# Mutating an Antibody Fv Against a Bacterial DJ-1/PfpI Family Protein

## The target and its site

The target was a DJ-1/PfpI family protein from Bacillota, possibly one domain of a longer chain. The family is named in part for human DJ-1, a protein linked to inherited Parkinson's disease.

Target sequence: MKPEEYDGLILPGGRAPEYIRLNEHVPRIVGHFFEANKPIGAICHAALVFARLKGHLKGRKLTAYTACRPDVESLGASYVTEPLHVDGNLVSAHAWPDLPGFMREFLRRLDDLTRNQ

The binder was an antibody Fv, a heavy and a light variable domain, numbered here sequentially along each chain.

Starting binder: VH: EVQLLESGGGLVQPGGSLRLSCAASGFEFDYWPSSWVRQAPGKGLEWVSAIFYYDGSTYYADSVKGRFTISRDNSKNTLYLQMNSLRAEDTAVYYCAKAGNYSYYWGQGTLVTVSS VL: DIQMTQSPSSLSASVGDRVTITCRASQSVLNFLNWYQQKPGKAPKLLIYAASNLQSGVPSRFSGSGSGTDFTLTISSLQPEDFATYYCQQAFNPESLTFGQGTKVEIK

Computed backbone of the complex, before any changes:
Amino acid sequence: MKPEEYDGLILPGGRAPEYIRLNEHVPRIVGHFFEANKPIGAICHAALVFARLKGHLKGRKLTAYTACRPDVESLGASYVTEPLHVDGNLVSAHAWPDLPGFMREFLRRLDDLTRNQ
Amino acid sequence: EVQLLESGGGLVQPGGSLRLSCAASGFEFDYWPSSWVRQAPGKGLEWVSAIFYYDGSTYYADSVKGRFTISRDNSKNTLYLQMNSLRAEDTAVYYCAKAGNYSYYWGQGTLVTVSS
Amino acid sequence: DIQMTQSPSSLSASVGDRVTITCRASQSVLNFLNWYQQKPGKAPKLLIYAASNLQSGVPSRFSGSGSGTDFTLTISSLQPEDFATYYCQQAFNPESLTFGQGTKVEIK
Repeated sequence: MKPEEYDGLILPGGRAPEYIRLNEHVPRIVGHFFEANKPIGAICHAALVFARLKGHLKGRKLTAYTACRPDVESLGASYVTEPLHVDGNLVSAHAWPDLPGFMREFLRRLDDLTRNQ
Repeated sequence: EVQLLESGGGLVQPGGSLRLSCAASGFEFDYWPSSWVRQAPGKGLEWVSAIFYYDGSTYYADSVKGRFTISRDNSKNTLYLQMNSLRAEDTAVYYCAKAGNYSYYWGQGTLVTVSS
Repeated sequence: DIQMTQSPSSLSASVGDRVTITCRASQSVLNFLNWYQQKPGKAPKLLIYAASNLQSGVPSRFSGSGSGTDFTLTISSLQPEDFATYYCQQAFNPESLTFGQGTKVEIK
């Protein structure tokens, strides 16, 4: 997969993040979206994937499933208690009931990127 | 804490080549893009090139594409800019710049003069 | 490329004046907008990152605002050491970063 060919990244919740983060290509793929300032969506347990990155979350603000608060903070980020939060290119949501707002904000960022191209 | 030191500038004739180096120190700079930015005498800042950390992708301004090559040696913690087919308009102070989260760290610059 | 246009190109001001510099992007850069100060013979110094965040060690008289396409750097009470050239820079597209043309702040 060539991440430079994609305009945005969505990281799902549930159990998937526990397994996805074991993939050896995750730092390269996810890291590209942080380095390129492309839209990134992270919902529920998705923040667990960020443990594979080196310092990209330091100083960032995001929300996640409440049980993931310690994981977010261990990345050097600030956990936000709001159900939905936008920090630059990073759109984060607490859980699946927040999916409509999450997708709306992510698509807005994606529209901003593609409209500017 | 992040420190950048450029070297390799000097006087060169049109059509010549130079290789700039940027020695870097600081434990978090390796995870973000590294860039070269230049400033011609009395002019503003112009981005030249960047290299991404995770995938090694390289990018160039149209004005230098095909003539300049950016590279990194991770074992030496050093960024390079190979400049070939130099032109008078390439005369500038060249800065090494390292991205962080939203921020940039800059070196002191090294002067490249392209003149007959 | 995203074009960055600063206004004014230069201005004259006295110590204690409130100074406002604007920067307009040709397309949205979200909040990926930095402000730099540069004095003659020196490298640029980061003042403001992500549109409104003050860099460590920068005096609180400096502030930034805006998002999308329109951004403002404000110096609330100009000091003698603030006479310099100021640049905005979009970091939205790190594949092709661009700078404004600069605003020279001179002593009246």

The site combined two helical stretches, one around target Pro27 to Ala36 and one around Arg109 to Asn116, with loops near Lys54 to Arg60 and Asp87 to Asn89. It was rich in charged and polar side chains, with nonpolar patches between them. The heavy chain lay mainly over the first helix and the Lys54 to Arg60 loop, while the light chain reached toward the second helix.

All structures were modelled, and the effect of each sequence change was inferred from how a structure prediction model rated the interface, not from any measurement.

## Heavy p.Tyr31Leu / light p.Gln27Ser/p.Phe32Met

Annotation for heavy p.Tyr31Leu / light p.Gln27Ser/p.Phe32Met: predicted affinity-reducing. In CDR-H1, heavy Tyr31 had packed against target Lys54, and its backbone had hydrogen-bonded to His56. In CDR-L1, light Gln27 had rested on target Asn116, and light Phe32 on Asn37 and Asn89. The candidate had no reliable predicted placement, so its new contacts could not be described. Two aromatic rings were lost at once, which may have contributed. The starting binder remained the working design.

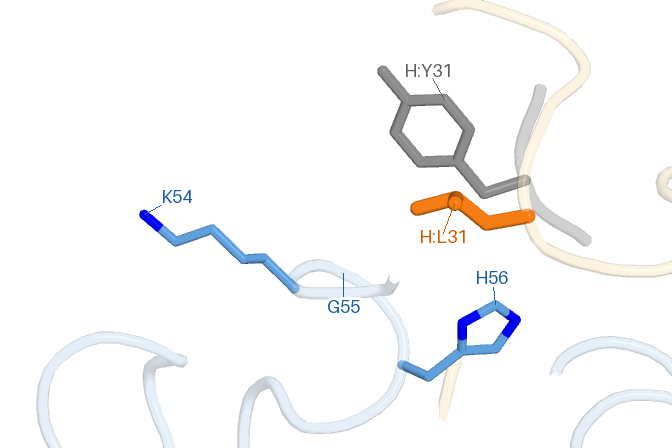
Heavy p.Tyr31Leu in close-up, with the old side chain gray, the new one orange, and target Lys54, Gly55 and His56 blue. These views use one predicted model apiece and draw its polar contacts as dashes; the discussion ignores those that don't recur across predictions.

## Heavy p.Tyr54Leu/p.Asp55Ser/p.Ser103Ile / light p.Leu30Gln

Here is what heavy p.Tyr54Leu/p.Asp55Ser/p.Ser103Ile / light p.Leu30Gln did to this binder: it lowered the predicted affinity. Heavy Tyr54, in CDR-H2, had covered target Pro27, Arg28, Gly31, Glu35, Leu53 and His56. Its neighbor Asp55 had hydrogen-bonded to target His32 but sat near the like-charged Glu4. Light Leu30 had packed on target Arg109, while heavy Ser103 had made no steady contact. Leucine's lack of an aromatic ring at position 54 may have mattered, but the four changes could not be separated. None was kept.

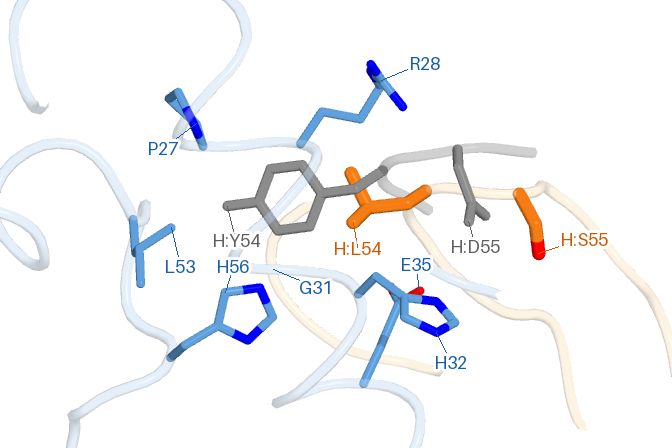
Heavy p.Tyr54Leu and p.Asp55Ser, with target Pro27, Arg28, Gly31, His32, Glu35, Leu53 and His56.

## Heavy p.Phe52Asn/p.Tyr102Phe / light p.Ala91Val/p.Pro94Thr

The complex formed by the target and the binder bearing heavy p.Phe52Asn/p.Tyr102Phe / light p.Ala91Val/p.Pro94Thr was predicted to be looser than with the working design. Heavy Phe52 had packed on target His32, Glu35 and Ala36, and heavy Tyr102, in CDR-H3, had packed on and hydrogen-bonded to Arg60. In CDR-L3, the backbone of light Ala91 had bonded to target Asn37, and light Pro94 had touched Ala36. Phenylalanine kept the ring at position 102 but not the hydroxyl, a plausible part of the loss. The working design was unchanged.

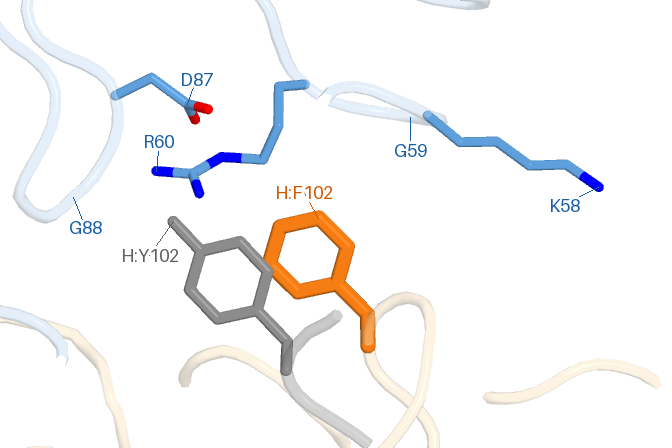
Heavy p.Tyr102Phe laid onto the earlier design's pose, with target Lys58, Gly59, Arg60, Asp87 and Gly88.

## Heavy p.Tyr53Asp/p.Asn101Gly / light p.Ser28Lys

Annotation for heavy p.Tyr53Asp/p.Asn101Gly / light p.Ser28Lys: predicted affinity-reducing. The side chain of heavy Asn101 had hydrogen-bonded to the backbone of target Lys58 and packed on Arg60. Heavy Tyr53 had offered a backbone hydrogen bond to target Glu35, and light Ser28 had only grazed Asn116. Glycine has no side chain with which to replace asparagine's contacts, which probably did not help. All three mutations were dropped.

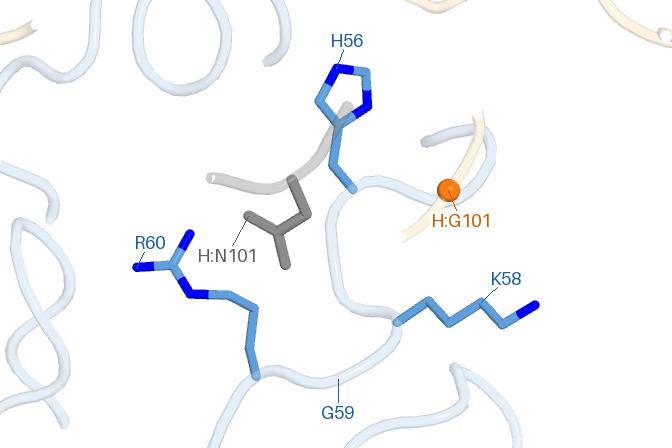
Heavy p.Asn101Gly laid onto the earlier design's pose, with target His56, Lys58, Gly59 and Arg60.

## Heavy p.Trp32Gln/p.Tyr59Ser / light p.Leu30Tyr

Here is what heavy p.Trp32Gln/p.Tyr59Ser / light p.Leu30Tyr did to this binder: it lowered the predicted affinity. Heavy Trp32 had packed on target His56, light Leu30 on Arg109, and heavy Tyr59 had made only slight contact with His32. Glutamine could not supply tryptophan's broad aromatic surface, a possible reason for the loss. The working design stood.

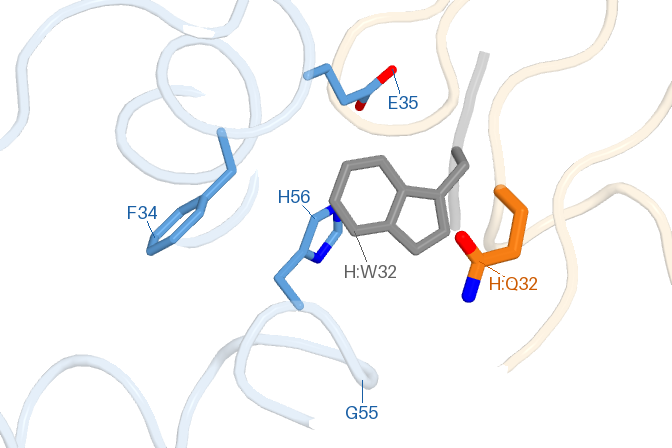
Heavy p.Trp32Gln laid onto the earlier design's pose, with target Phe34, Glu35, Gly55 and His56.

## Heavy p.Glu28Tyr/p.Pro33His / light p.Val29Ala

The complex formed by the target and the binder bearing heavy p.Glu28Tyr/p.Pro33His / light p.Val29Ala was predicted to be looser than with the working design. Only heavy Pro33 had made a steady contact, packing on target Glu35; heavy Glu28 and light Val29 had made none. Replacing proline's compact, nonpolar surface with a polar side chain may have cost some packing, though the contacts left much unexplained. The mutations were not carried forward.

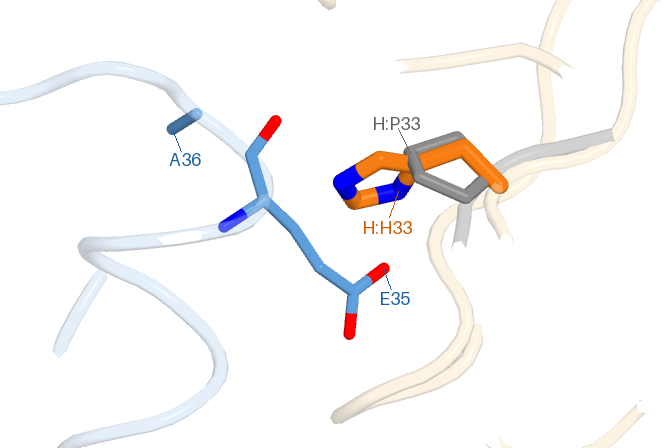
Heavy p.Pro33His laid onto the earlier design's pose, with target Glu35 and Ala36.

## Heavy p.Tyr53Asp/p.Tyr54Val/p.Tyr59Phe

Annotation for heavy p.Tyr53Asp/p.Tyr54Val/p.Tyr59Phe: predicted affinity-reducing. All three positions lay in or beside the CDR-H2 surface facing the first helix. Tyr53 had met target Glu35 through its backbone, Tyr54 had made the broad contact described earlier, and Tyr59 had brushed His32. Aspartate would have brought negative charge toward Glu35, a likely handicap, although the smaller valine at position 54 could also have contributed. The working design was still the starting binder.

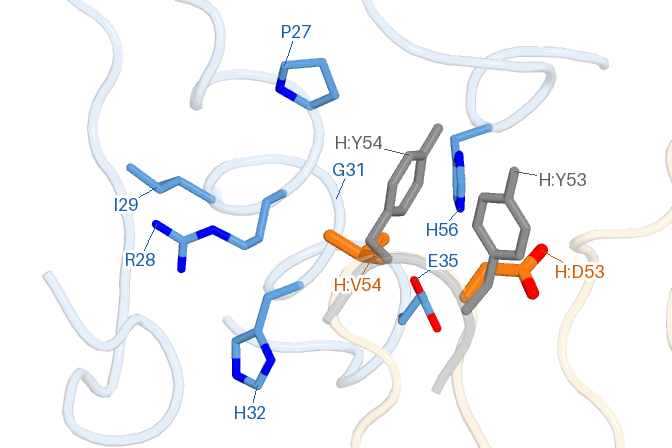
Heavy p.Tyr54Val and p.Tyr53Asp laid onto the earlier design's pose, with target Pro27, Arg28, Ile29, Gly31, His32, Glu35 and His56.

## Heavy p.Asp55Ser / light p.Ser28Ile/p.Phe92Tyr

Here is what heavy p.Asp55Ser / light p.Ser28Ile/p.Phe92Tyr did to this binder: it raised the predicted affinity. Heavy Ser55 gave up the aspartate's contacts with target Arg28 and His32 and only skimmed Glu4. Light Ile28 gained a backbone hydrogen bond to target Asn116. Light Tyr92 exchanged packing on Leu113 for a backbone hydrogen bond to Asn37. Removing a negative charge near Glu4 may have helped, but the gain belonged to the set. All three mutations entered the working design.

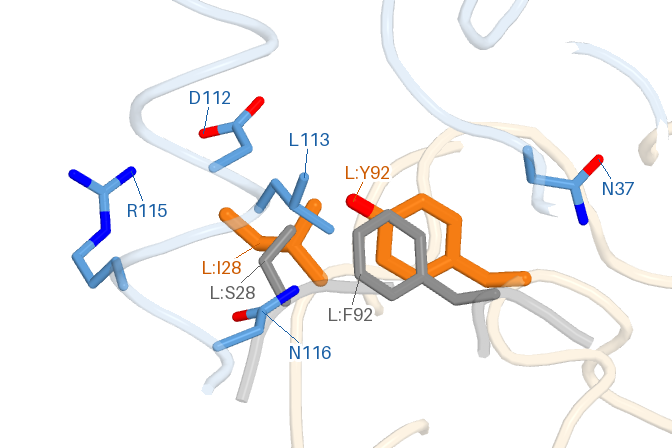
Light p.Phe92Tyr and p.Ser28Ile, with target Asn37, Asp112, Leu113, Arg115 and Asn116.

## Heavy p.Pro33Thr/p.Tyr54Thr/p.Tyr102Phe

The complex formed by the target and the binder bearing heavy p.Pro33Thr/p.Tyr54Thr/p.Tyr102Phe was predicted to be looser than with the working design. Pro33 had packed on target Glu35, and Tyr54 on Pro27, Arg28, Gly31 and Glu35. Tyr102 now hydrogen-bonded to both Arg60 and Asp87. Threonine was too small to cover the area tyrosine had covered at position 54, a probable contributor. The working design kept its three mutations and gained none.

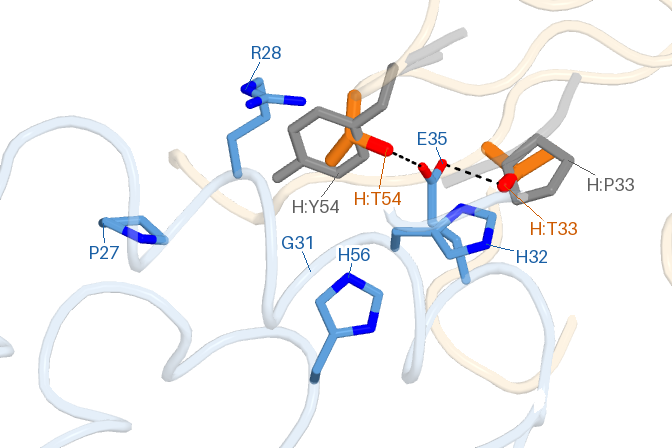
Heavy p.Tyr54Thr and p.Pro33Thr, with target Pro27, Arg28, Gly31, His32, Glu35 and His56.

## Heavy p.Tyr102Phe / light p.Gln27Arg/p.Asn31Tyr/p.Phe32Ile

Annotation for heavy p.Tyr102Phe / light p.Gln27Arg/p.Asn31Tyr/p.Phe32Ile: predicted affinity-reducing. Besides the Tyr102 bonds to target Arg60 and Asp87, the candidate altered three CDR-L1 positions. Light Gln27 had packed on target Asn116, light Phe32 on Asn37, Gly88 and Asn89, and light Asn31 had lightly touched Asp87 and Gly88. The missing hydroxyl at heavy position 102 was again a plausible cost, though not an isolated one. The candidate was set aside.

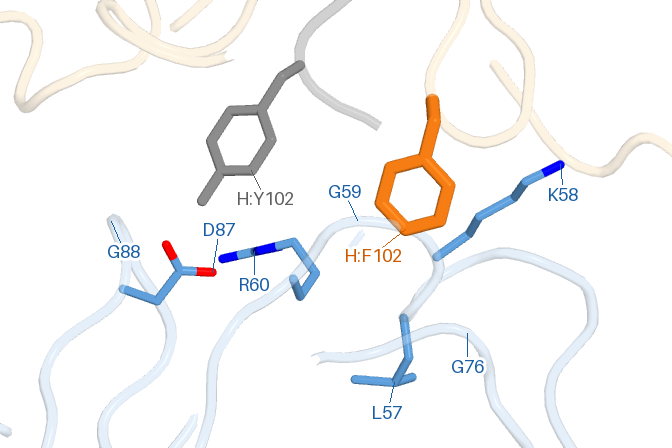
Heavy p.Tyr102Phe laid onto the earlier design's pose, with target Leu57, Lys58, Gly59, Arg60, Gly76, Asp87 and Gly88.

## Heavy p.Tyr53Trp/p.Ala99Lys / light p.Pro94Thr/p.Glu95Arg

Here is what heavy p.Tyr53Trp/p.Ala99Lys / light p.Pro94Thr/p.Glu95Arg did to this binder: it raised the predicted affinity. Heavy Trp53 preserved the backbone hydrogen bond to target Glu35. Light Thr94 replaced proline's packing on Ala36 with a side-chain hydrogen bond to the backbone of Glu35, a bond proline's side chain could not make. Heavy Lys99 and light Arg95 made no steady contact. Elsewhere, heavy Asn101 lost its bond to Lys58 and Tyr102 its bond to Arg60, so the contacts told a mixed story. All four mutations joined the working design.

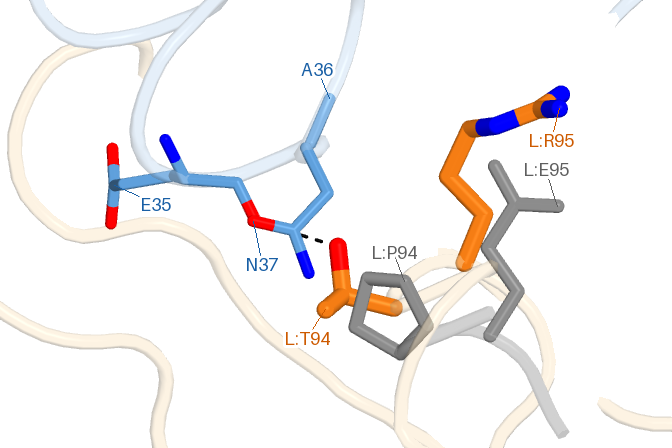
Light p.Pro94Thr and p.Glu95Arg, with target Glu35, Ala36 and Asn37.

## Heavy p.Tyr54Lys

The complex formed by the target and the binder bearing heavy p.Tyr54Lys was predicted to be looser than with the working design. Tyr54 had packed on target Pro27, Gly31, Glu35, Leu53 and His56, with hydrogen bonds to Glu35 and Lys54. Lys54 of the heavy chain packed only on target Arg28, where like charges probably disfavored it. Heavy Trp32 gained contacts with Phe34 and Glu35, but these did not offset the loss. As the only change, this mutation bore the result alone, and tyrosine was retained.

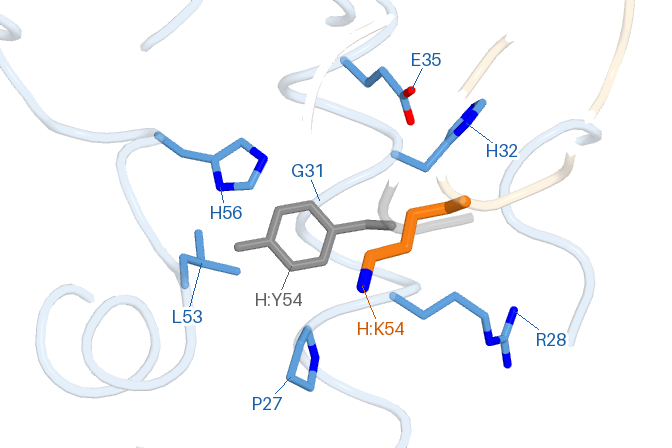
Heavy p.Tyr54Lys, with target Pro27, Arg28, Gly31, His32, Glu35, Leu53 and His56.

## Heavy p.Phe52Asn/p.Ser55Tyr / light p.Phe32Thr/p.Ala91Asp

Annotation for heavy p.Phe52Asn/p.Ser55Tyr / light p.Phe32Thr/p.Ala91Asp: predicted affinity-reducing. The binder settled in a different pose. Heavy Asn52 exchanged packing on target His32, Glu35 and Ala36 for a hydrogen bond to Glu35. Heavy Tyr55 left His32 and engaged Pro27 and Arg28. Light Thr32 and Asp91 kept only faint contacts, and the backbone bond from light position 91 to Asn37 disappeared. Losing two phenylalanine rings may have weakened the original arrangement. The working design was unaltered.

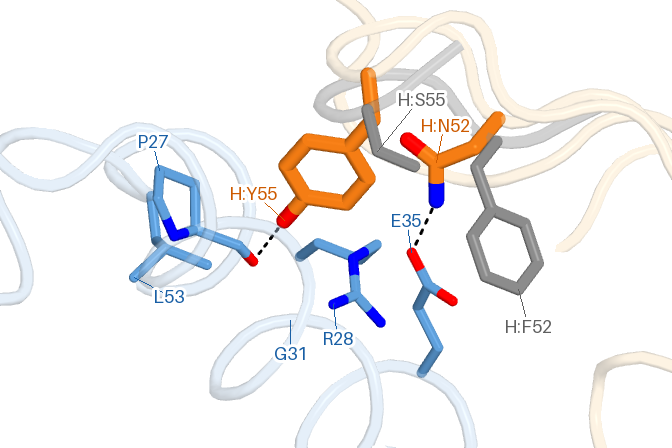
Heavy p.Ser55Tyr and p.Phe52Asn, the old binder laid onto the new pose, with target Pro27, Arg28, Gly31, Glu35 and Leu53.

## Heavy p.Ser103Lys

Here is what heavy p.Ser103Lys did to this binder: it raised the predicted affinity by a large margin. Neither Ser103 nor Lys103, in CDR-H3, made a steady target contact. Nearby, heavy Trp32 gained target Phe34 and Glu35 while losing Gly55, and heavy Tyr54 regained Arg28 while losing Leu53 and a bond to Lys54. These modest exchanges did not explain so large an effect. The mutation was carried forward.

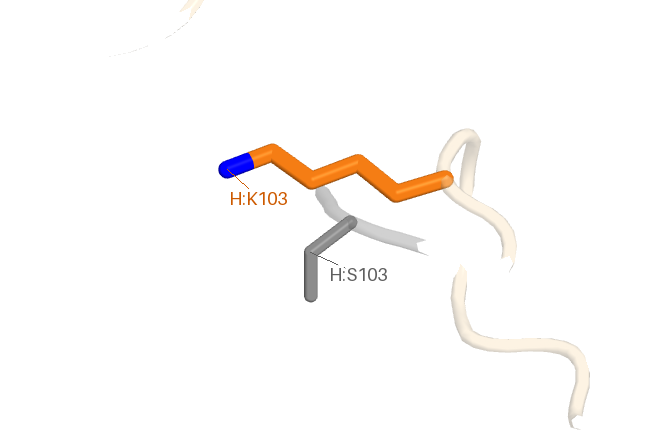
Heavy p.Ser103Lys, the old binder laid onto the new pose, with no target residue close enough to be drawn.

## The final binder

The last working design was the best overall, predicted to be far better than the starting binder, with a confidently modelled interface. It carried heavy p.Tyr53Trp/p.Asp55Ser/p.Ala99Lys/p.Ser103Lys and light p.Ser28Ile/p.Phe92Tyr/p.Pro94Thr/p.Glu95Arg.

Final binder: VH: EVQLLESGGGLVQPGGSLRLSCAASGFEFDYWPSSWVRQAPGKGLEWVSAIFWYSGSTYYADSVKGRFTISRDNSKNTLYLQMNSLRAEDTAVYYCAKKGNYKYYWGQGTLVTVSS VL: DIQMTQSPSSLSASVGDRVTITCRASQIVLNFLNWYQQKPGKAPKLLIYAASNLQSGVPSRFSGSGSGTDFTLTISSLQPEDFATYYCQQAYNTRSLTFGQGTKVEIK

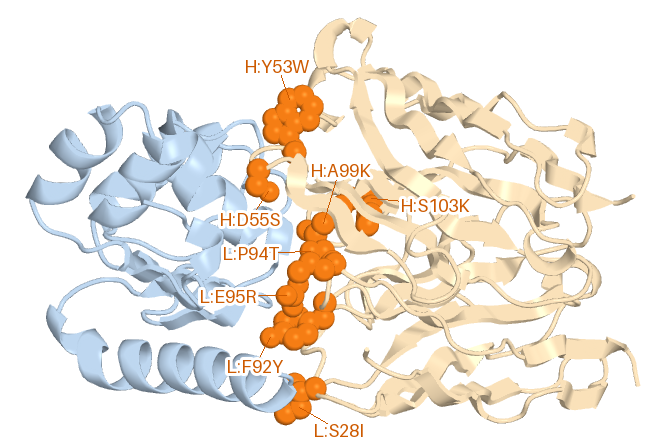
The whole final complex, with the target pale blue, the binder pale orange, and side chains that differ from the start as orange spheres.

## What this target wanted from a binder

The predictions favored a large aromatic side chain at heavy position 54, over the first helix. Leucine, valine, threonine and lysine all fared worse there, though only lysine was tested alone. They also favored keeping heavy Tyr31, Trp32 and Phe52 and light Phe32, whose replacements appeared only in weaker candidates, always in company.

Around target Arg60 and Asp87, the predictions favored side chains able to hydrogen-bond: heavy Asn101 and Tyr102. Phenylalanine at position 102 accompanied a loss three times, never alone. In the final model, heavy Lys99 also bonded to target Phe34 and Asn37, contacts absent when it was introduced.

On the light chain, Ile28, Tyr92 and Thr94 belonged to improved sets, and Ala91 was best left alone. Thr94 had also appeared in a weaker set, so its value depended on context or companions.

The patterns advised against aspartate at heavy position 53, near target Glu35, and favored serine over aspartate at position 55, near Glu4, with the doubt that combined changes bring. Heavy Lys103 had the clearest single benefit and the least visible cause, a reminder that a contact list does not capture everything a prediction responds to.